# Editing a minibinder against Immunity protein 63 domain-containing protein

Target sequence: MSKIVEAVNVMISNQDKIDSTYQGIYEPEVFFRYDKKHNWSILRNDAGDFYLHYYPAKYKVEDLASWPEEAWHEFRGMVSYNSKDLGTKEAKDSLRELYTVVKEKVFGMDDVLADIIKSDATW

Starting binder: SIEEVRERAERFVDGLEGFAEKMKDDPDTVRNFLESKFEIMKFIFRKAKEGGEEEVVEIMLKQFERLANLAESFGFDELVEDVRKILEKNQ

Backbone model:
């Protein structure tokens, strides 16, 4: 099992440490932070494979999710993985599960914000 | 407007070119980034075709050509082939 697949499985097993999630400005891609340290993005291709990008800790994941295209050249230290290159069913299954976890949290974060807004506004 | 769509599509590939140049010492990351953004471009293209948006289709075909040229300059032969299949199917 490759180190990246092991790390993905640890993140799935410690979902409470996925503490910030954002829908990217382009629908296929979602962004998340793990353990307040590690910034990631993940997307699924039309063949059912996954791309996982790592971004250095100096970035804020909220900013990454809306990063303007003309500034993509600023992503120093970015590293990328994909399930096709990893070449195992296990790697693909692990990335699929991480993608699902992150997508569900994007919806849950929306619910949390709506609840906060509702409680403050006393509409 | 169609002009705003064209400008956004051009900026998208401008961004890919800038990223690829900056990160050229790590070609695996460049390839993965280009491939992941190609998925976004395909999504936009398919929606335009389904909606009968002919001008958007033509804009995206021009941007696919730019992507193929960029991938070719790095020797990403599989990506080049994948992009050119879209161009051939729509000629």
């Amino acid at each position: 099992m490759s180190k990246i697949v092991e790390a993905v499985n640890v993140m799935i097993s410690n979902q409470d440490k996925i503490d910030s999630t954002y829908q990217g400005i382009y629908e296929p891609e979602v962004f998340f932070r793990y353990d307040k340290k590690h910034n990631w993005s993940i997307l699924r291709n039309d063949a059912g494979d996954f791309y996982l990008h790592y971004y250095p800790a100096k970035y804020k994941v909220e900013d990454l999710a809306s990063w303007p295209e003309e500034a993509w050249h600023e992503f120093r230290g970015m590293v990328s993985y994909n399930s096709k290159d990893l070449g195992t069913k296990e790697a693909k299954d692990s990335l699929r599960e991480l993608y699902t976890v992150v997508k569900e949290k994007v919806f849950g974060m929306d619910d949390v914000l709506a609840d906060i807004i509702k409680s403050d506004a006393t509409w | 407007s169609i002009e705003e769509v064209r400008e956004r599509a051009e900026r998208f590939v401008d961004g890919l070119e800038g990223f690829a140049e900056k990160m050229k010492d790590d070609p695996d990351t460049v390839r993965n980034f280009l491939e992941s953004k190609f998925e976004i471009m395909k999504f936009i293209f398919r929606k335009a075709k389904e909606g009968g948006e002919e001008e958007v289709v033509e804009i995206m075909l021009k941007q696919f050509e730019r992507l193929a040229n960029l991938a070719e300059s790095f020797g990403f032969d599989e990506l080049v082939e994948d992009v050119r299949k879209i161009l051939e199917k729509n000629q």

All structures and binding effects here were computed, and confirming them would take experiments.

## Candidate 1: K22→A

K22, on the binder's first helix, rested against target H73 and R76. Compared with the starting binder, K22→A was predicted to enhance affinity. Alanine still touched H73, and its backbone hydrogen-bonded to R76. Removing a positive charge beside that arginine probably relieved repulsion. This candidate became the working design.

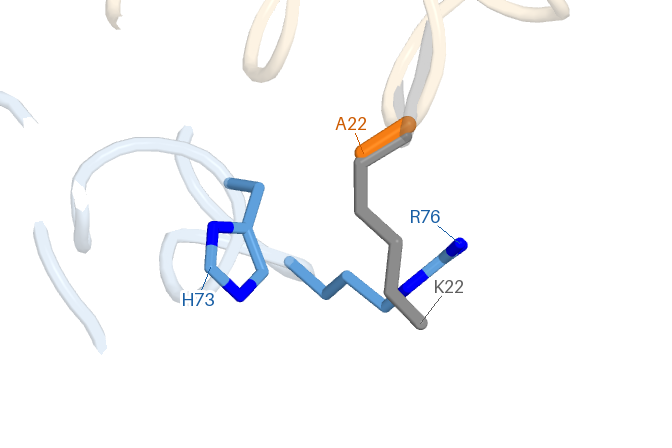
K22→A beside target H73 and R76, with the old side chain gray, the new one orange and target residues blue. Dashes in these pictures mark polar contacts in a single prediction; some don't hold up in repeat predictions, and the text doesn't count them.

## Candidate 2: R31→N and N32→W

On the binder's second helix, R31 formed a salt bridge with target D85, while N32 hydrogen-bonded to target N82 and the S80 backbone. According to the prediction, the variant with R31→N and N32→W bound far worse than the working design. It could not be placed reliably on the target, leaving the cause unclear. Both edits were dropped.

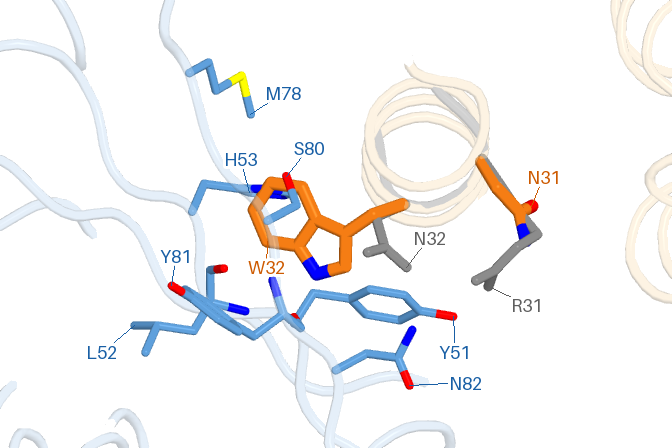
R31→N and N32→W laid onto the earlier pose, near target Y51, S80 and N82.

## Candidate 3: K37→L

Binder K37, midway along the second helix, paired with target E29 and leaned on target W72. With K37→L, predicted binding came out far weaker than for the working design, so lysine stayed. Leucine kept the tryptophan contact but had no charge to offer the glutamate, the likely problem. The salt bridge from binder K42 to target D46 also disappeared.

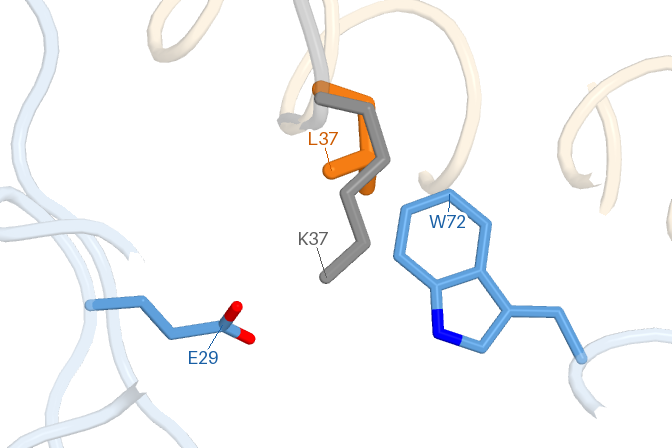
K37→L beside target E29 and W72.

## Candidate 4: S36→L

Binder S36 nestled against target L43 and Y51 and hydrogen-bonded to target H53. The S36→L form was predicted to perform worse than the working design and was set aside. Leucine touched L43 and H53 without the hydrogen bond, and binder N32, E35 and E39 each lost one too. The extra bulk may have disturbed this polar patch.

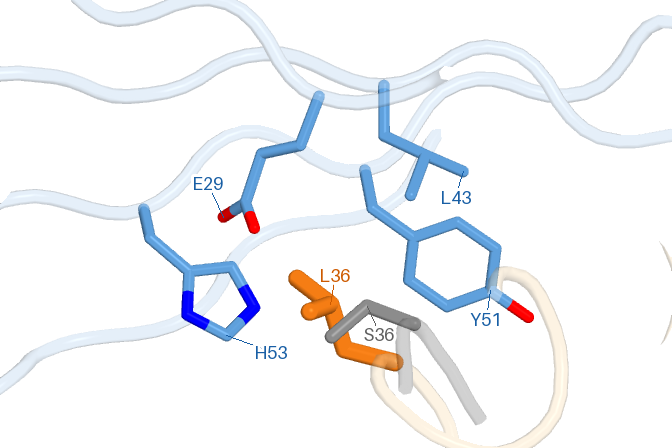
S36→L among target E29, L43, Y51 and H53.

## Candidate 5: N32→W

This time N32→W came alone, replacing the binder's hydrogen-bonding partner for target S80 and N82. Against the working design, it was predicted to make a far poorer binder and was discarded. Tryptophan lay against S80 but made neither bond, suggesting that the site suited a compact amide. This edit alone could have accounted for candidate 2's result.

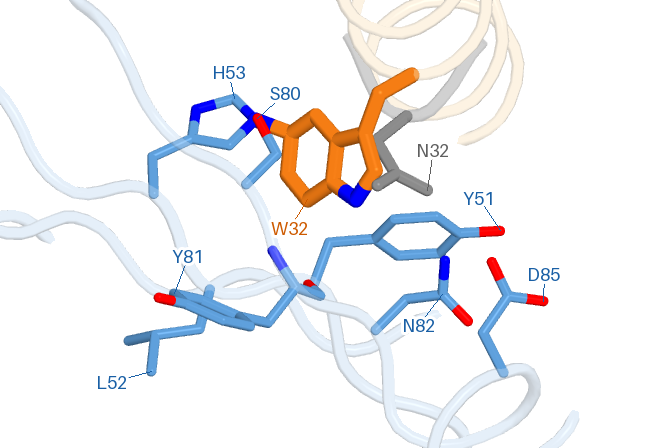
N32→W near target Y51, S80 and N82.

## Candidate 6: R8→L and F12→N

On the binder's first helix, R8 hydrogen-bonded to target Y26 and paired with target E69, while F12 touched target E69 and W72. Together, R8→L and F12→N were predicted to reduce affinity relative to the working design, and neither was kept. Leucine only grazed arginine's former partners, while asparagine retained phenylalanine's. Lost polar bonds, lost aromatic surface or both could have been responsible.

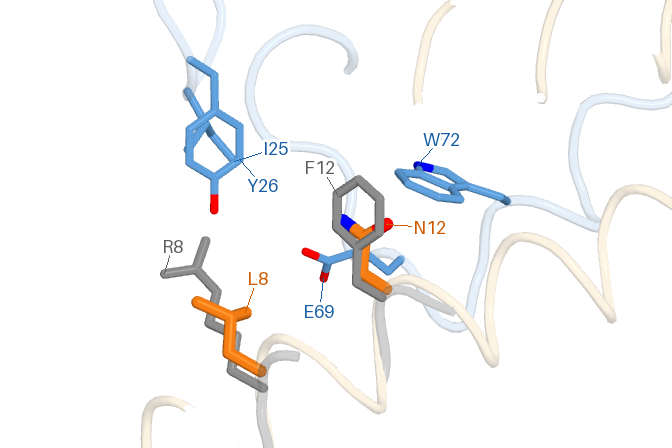
R8→L and F12→N near target Y26, E69 and W72.

## Candidate 7: E35→I

Binder E35, on the second helix, lay against target Y51 and hydrogen-bonded to it. The prediction had the E35→I variant binding worse than the working design, so glutamate remained. Isoleucine touched the tyrosine without bonding, while binder E39 switched its hydrogen bonding from target D46 to target N45 and Y51. These mixed changes gave no clear explanation.

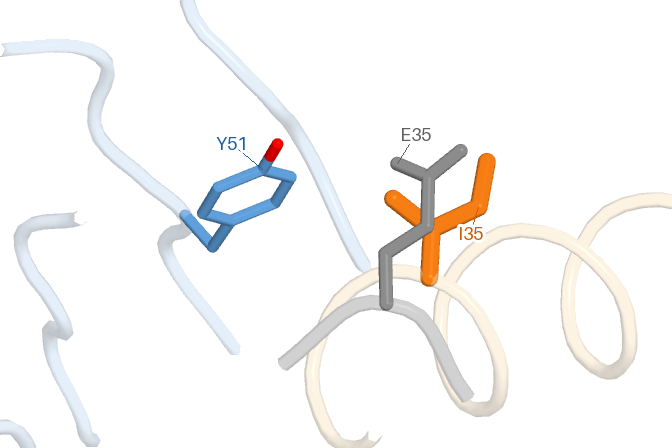
E35→I beside target Y51.

## Candidate 8: K42→F

Farther along that helix, binder K42 formed a salt bridge with target D46. With K42→F, computed binding was weaker than for the working design, and the edit was dropped. Phenylalanine still reached the aspartate, but a nonpolar ring was probably a poor substitute for an opposite charge.

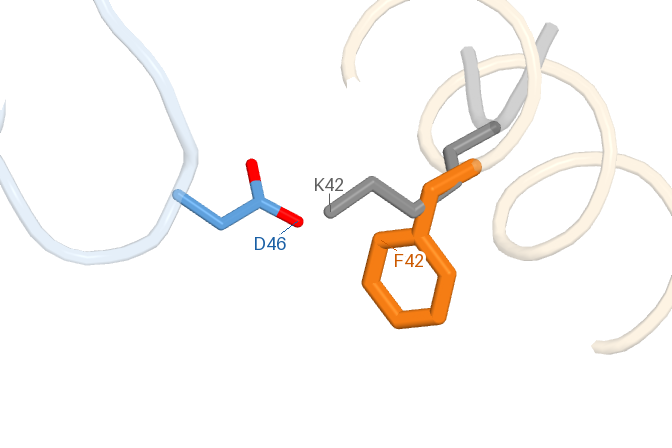
K42→F beside target D46.

## Candidate 9: T29→L and F43→W

Toward opposite ends of the binder's second helix, T29 skimmed target M78, V79 and S80, and F43 rested on target E27 and P28. The form carrying T29→L and F43→W was predicted to outperform the working design and replaced it. Leucine settled against target M78, while tryptophan kept phenylalanine's partners. Added nonpolar contact plausibly helped, although neither edit could be credited separately.

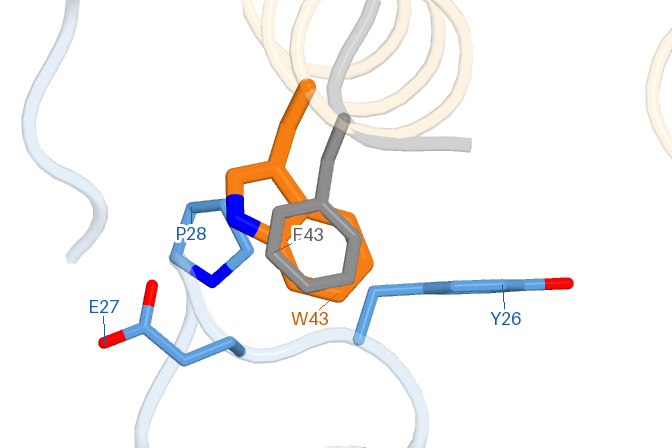
F43→W beside target Y26, E27 and P28.

## Candidate 10: N69→K

N69, on the binder's third helix, had no lasting contact with the target. Against the working design, N69→K was predicted to leave binding essentially unchanged and was not adopted. Lysine found no steady partner either, consistent with a position outside the interface.

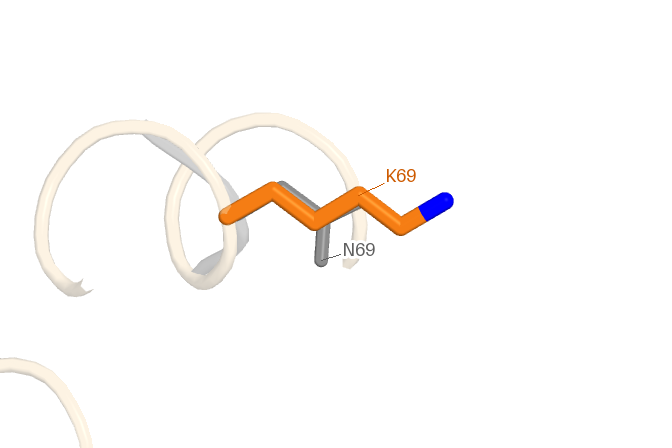
N69→K, with no target residue close enough to draw.

## Candidate 11: I40→L

Binder I40, on the second helix, sat against target Y26 and L43. I40→L was predicted to roughly preserve the working design's affinity. Leucine touched target Y26 and P28, so a similarly sized hydrophobic side chain apparently served equally well. Isoleucine stayed.

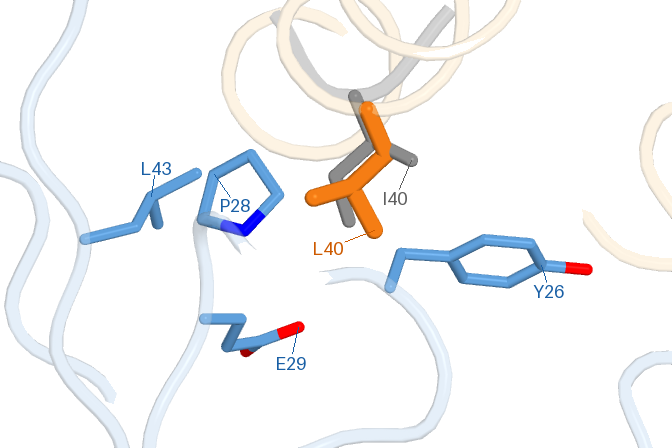
I40→L among target Y26, P28, E29 and L43.

## Candidate 12: L16→Y and E35→R

Binder L16, on the first helix, touched target W72, and binder E35 hydrogen-bonded to target Y51. According to the prediction, the variant with L16→Y and E35→R bound worse than the working design, and both were dropped. The new tyrosine bonded to target E69 instead of touching W72, which binder F12 also lost. Arginine met Y51 without a hydrogen bond. Either edit could have been costly.

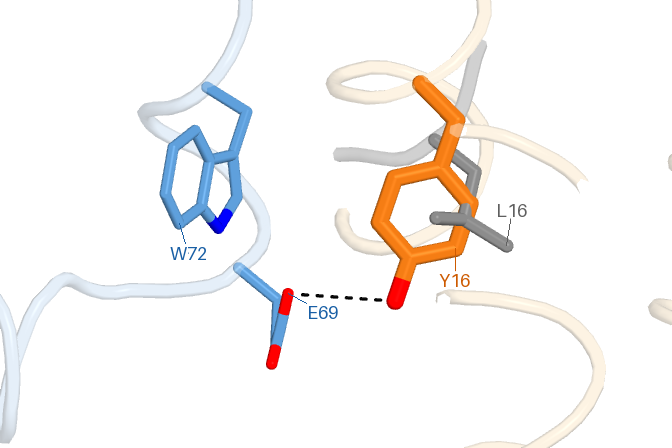
L16→Y near target E69 and W72.

## Candidate 13: R46→E

Binder R46, late in the second helix, formed a salt bridge with target D46. With R46→E, predicted binding came out about equal to that of the working design, which kept arginine. Glutamate made no steady target contact, suggesting that this bridge contributed little.

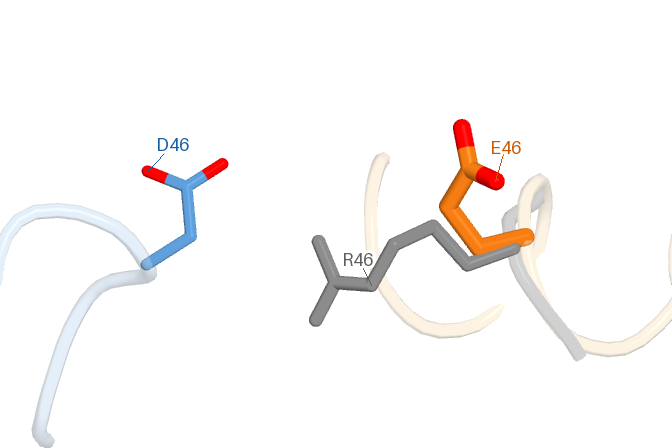
Binder R46→E near target D46.

## Candidate 14: E35→V

E35→V replaced the binder's hydrogen-bonding partner for target Y51 with a small branched residue. This form was predicted to perform on a par with the working design and was not kept. Valine touched the tyrosine, and binder E39 bonded to target N45 and Y51, much as with isoleucine earlier. The contacts did not explain the differing outcomes, and the working design had changed in between.

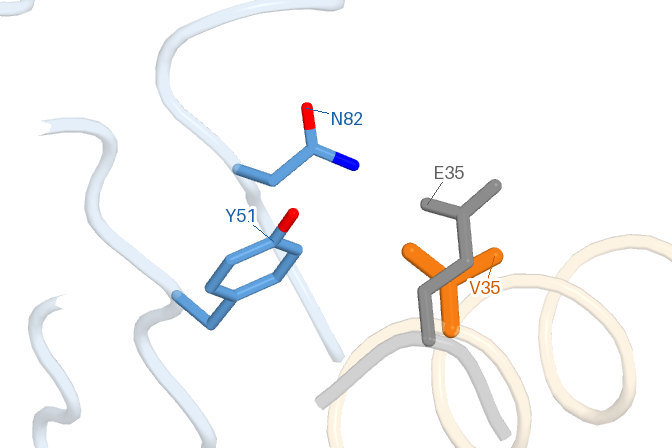
E35→V near target Y51 and N82.

## Candidate 15: S36→F

Binder S36 touched target Y51 and still hydrogen-bonded to target H53. Against the working design, S36→F was predicted to yield a much poorer binder and was rejected. The ring contacted target E29, L43, Y51 and H53, but the hydrogen bond vanished, as did binder K37's salt bridge to E29. As with leucine, bulk seemed to disrupt polar pairings.

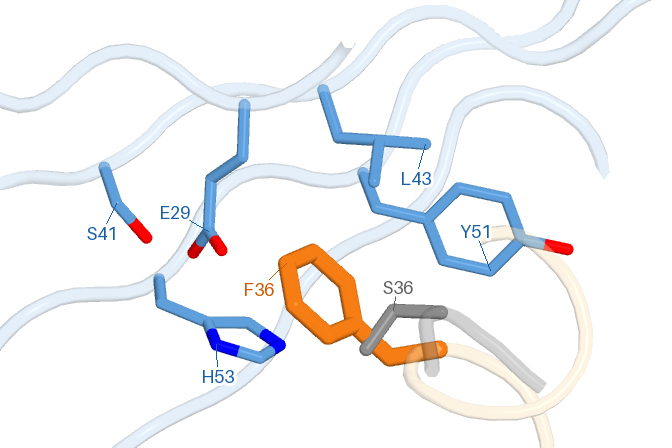
S36→F among target E29, L43, Y51 and H53.

## Candidate 16: E39→V

Binder E39, on the second helix, touched target L43 and N45 and bonded to the backbone of target D46, bringing two negative charges close. Compared with the working design, E39→V was predicted to enhance affinity and was carried forward. Valine kept the N45 contact, and binder F19, S36 and I40 gained packing. Less repulsion and a closer fit may have outweighed the lost hydrogen bond.

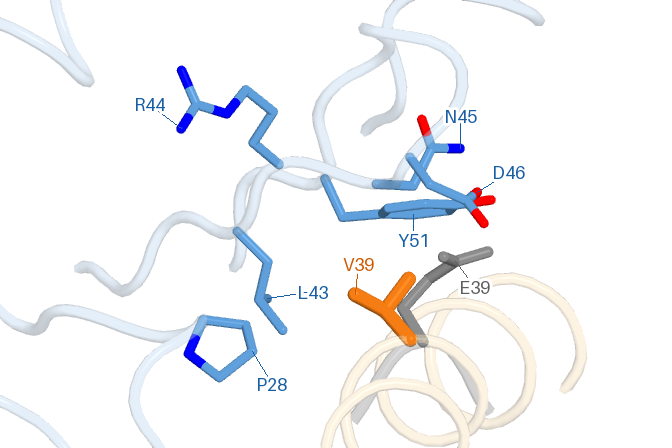
E39→V near target L43, N45 and D46.

## Candidate 17: R31→H and I40→E

Binder R31 paired with target D85, while binder I40 nestled against target Y26, P28 and L43. The prediction had the variant with R31→H and I40→E binding far worse than the working design, so neither was retained. The binder shifted, and neither new residue held a steady target contact. A charge facing a hydrophobic patch was a plausible cause, though the lost salt bridge may also have mattered.

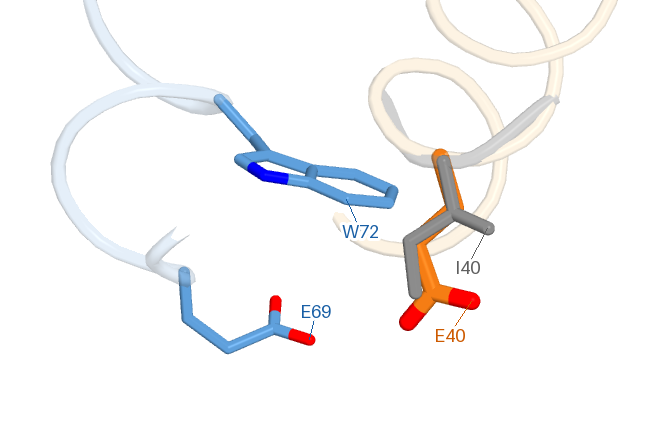
I40→E with target E69 and W72, the old binder laid onto the new pose.

## Candidate 18: K37→R

Binder K37 still paired with target E29 and touched target W72. With K37→R, modelled binding roughly matched that of the working design, which kept lysine. Arginine preserved both contacts. Set beside the leucine result, this suggested that positive charge was the important feature here.

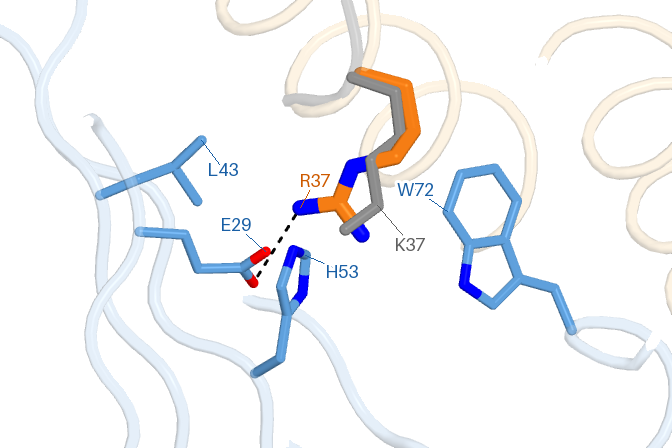
K37→R near target E29, L43, H53 and W72.

## The final design

The best design combined K22→A, T29→L, E39→V and F43→W. It was predicted to bind far better than the starting binder, with a confidently modelled interface.

Final sequence: SIEEVRERAERFVDGLEGFAEAMKDDPDLVRNFLESKFVIMKWIFRKAKEGGEEEVVEIMLKQFERLANLAESFGFDELVEDVRKILEKNQ

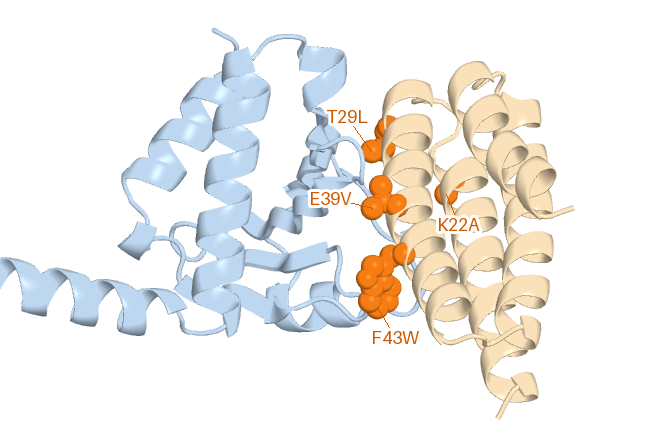
The final complex, with the target pale blue, the binder pale orange and the changed side chains as orange spheres.

## What this target wants from a binder

The predictions favored precise polar contacts from the binder's second helix: asparagine at 32 for target S80 and N82, a small serine at 36 for target H53, lysine or arginine at 37 for target E29, and lysine at 42 for target D46.

Around these, they favored nonpolar packing. Binder F12, L16, F19 and F33 gathered around target W72, and isoleucine or leucine at 40 met target Y26. Binder L29 and W43 helped when introduced together. Small, uncharged residues were preferred at binder positions 22 and 39, where the originals faced like charges. Binder positions 46 and 69 tolerated the edits tried, while 35 gave mixed results.

The predictions argued against bulk at binder positions 32 and 36, and against removing the positive charge at 37 or 42. Paired edits gave less certain warnings about placing a charge at 40 or disturbing the first helix's contacts at 8, 12 and 16.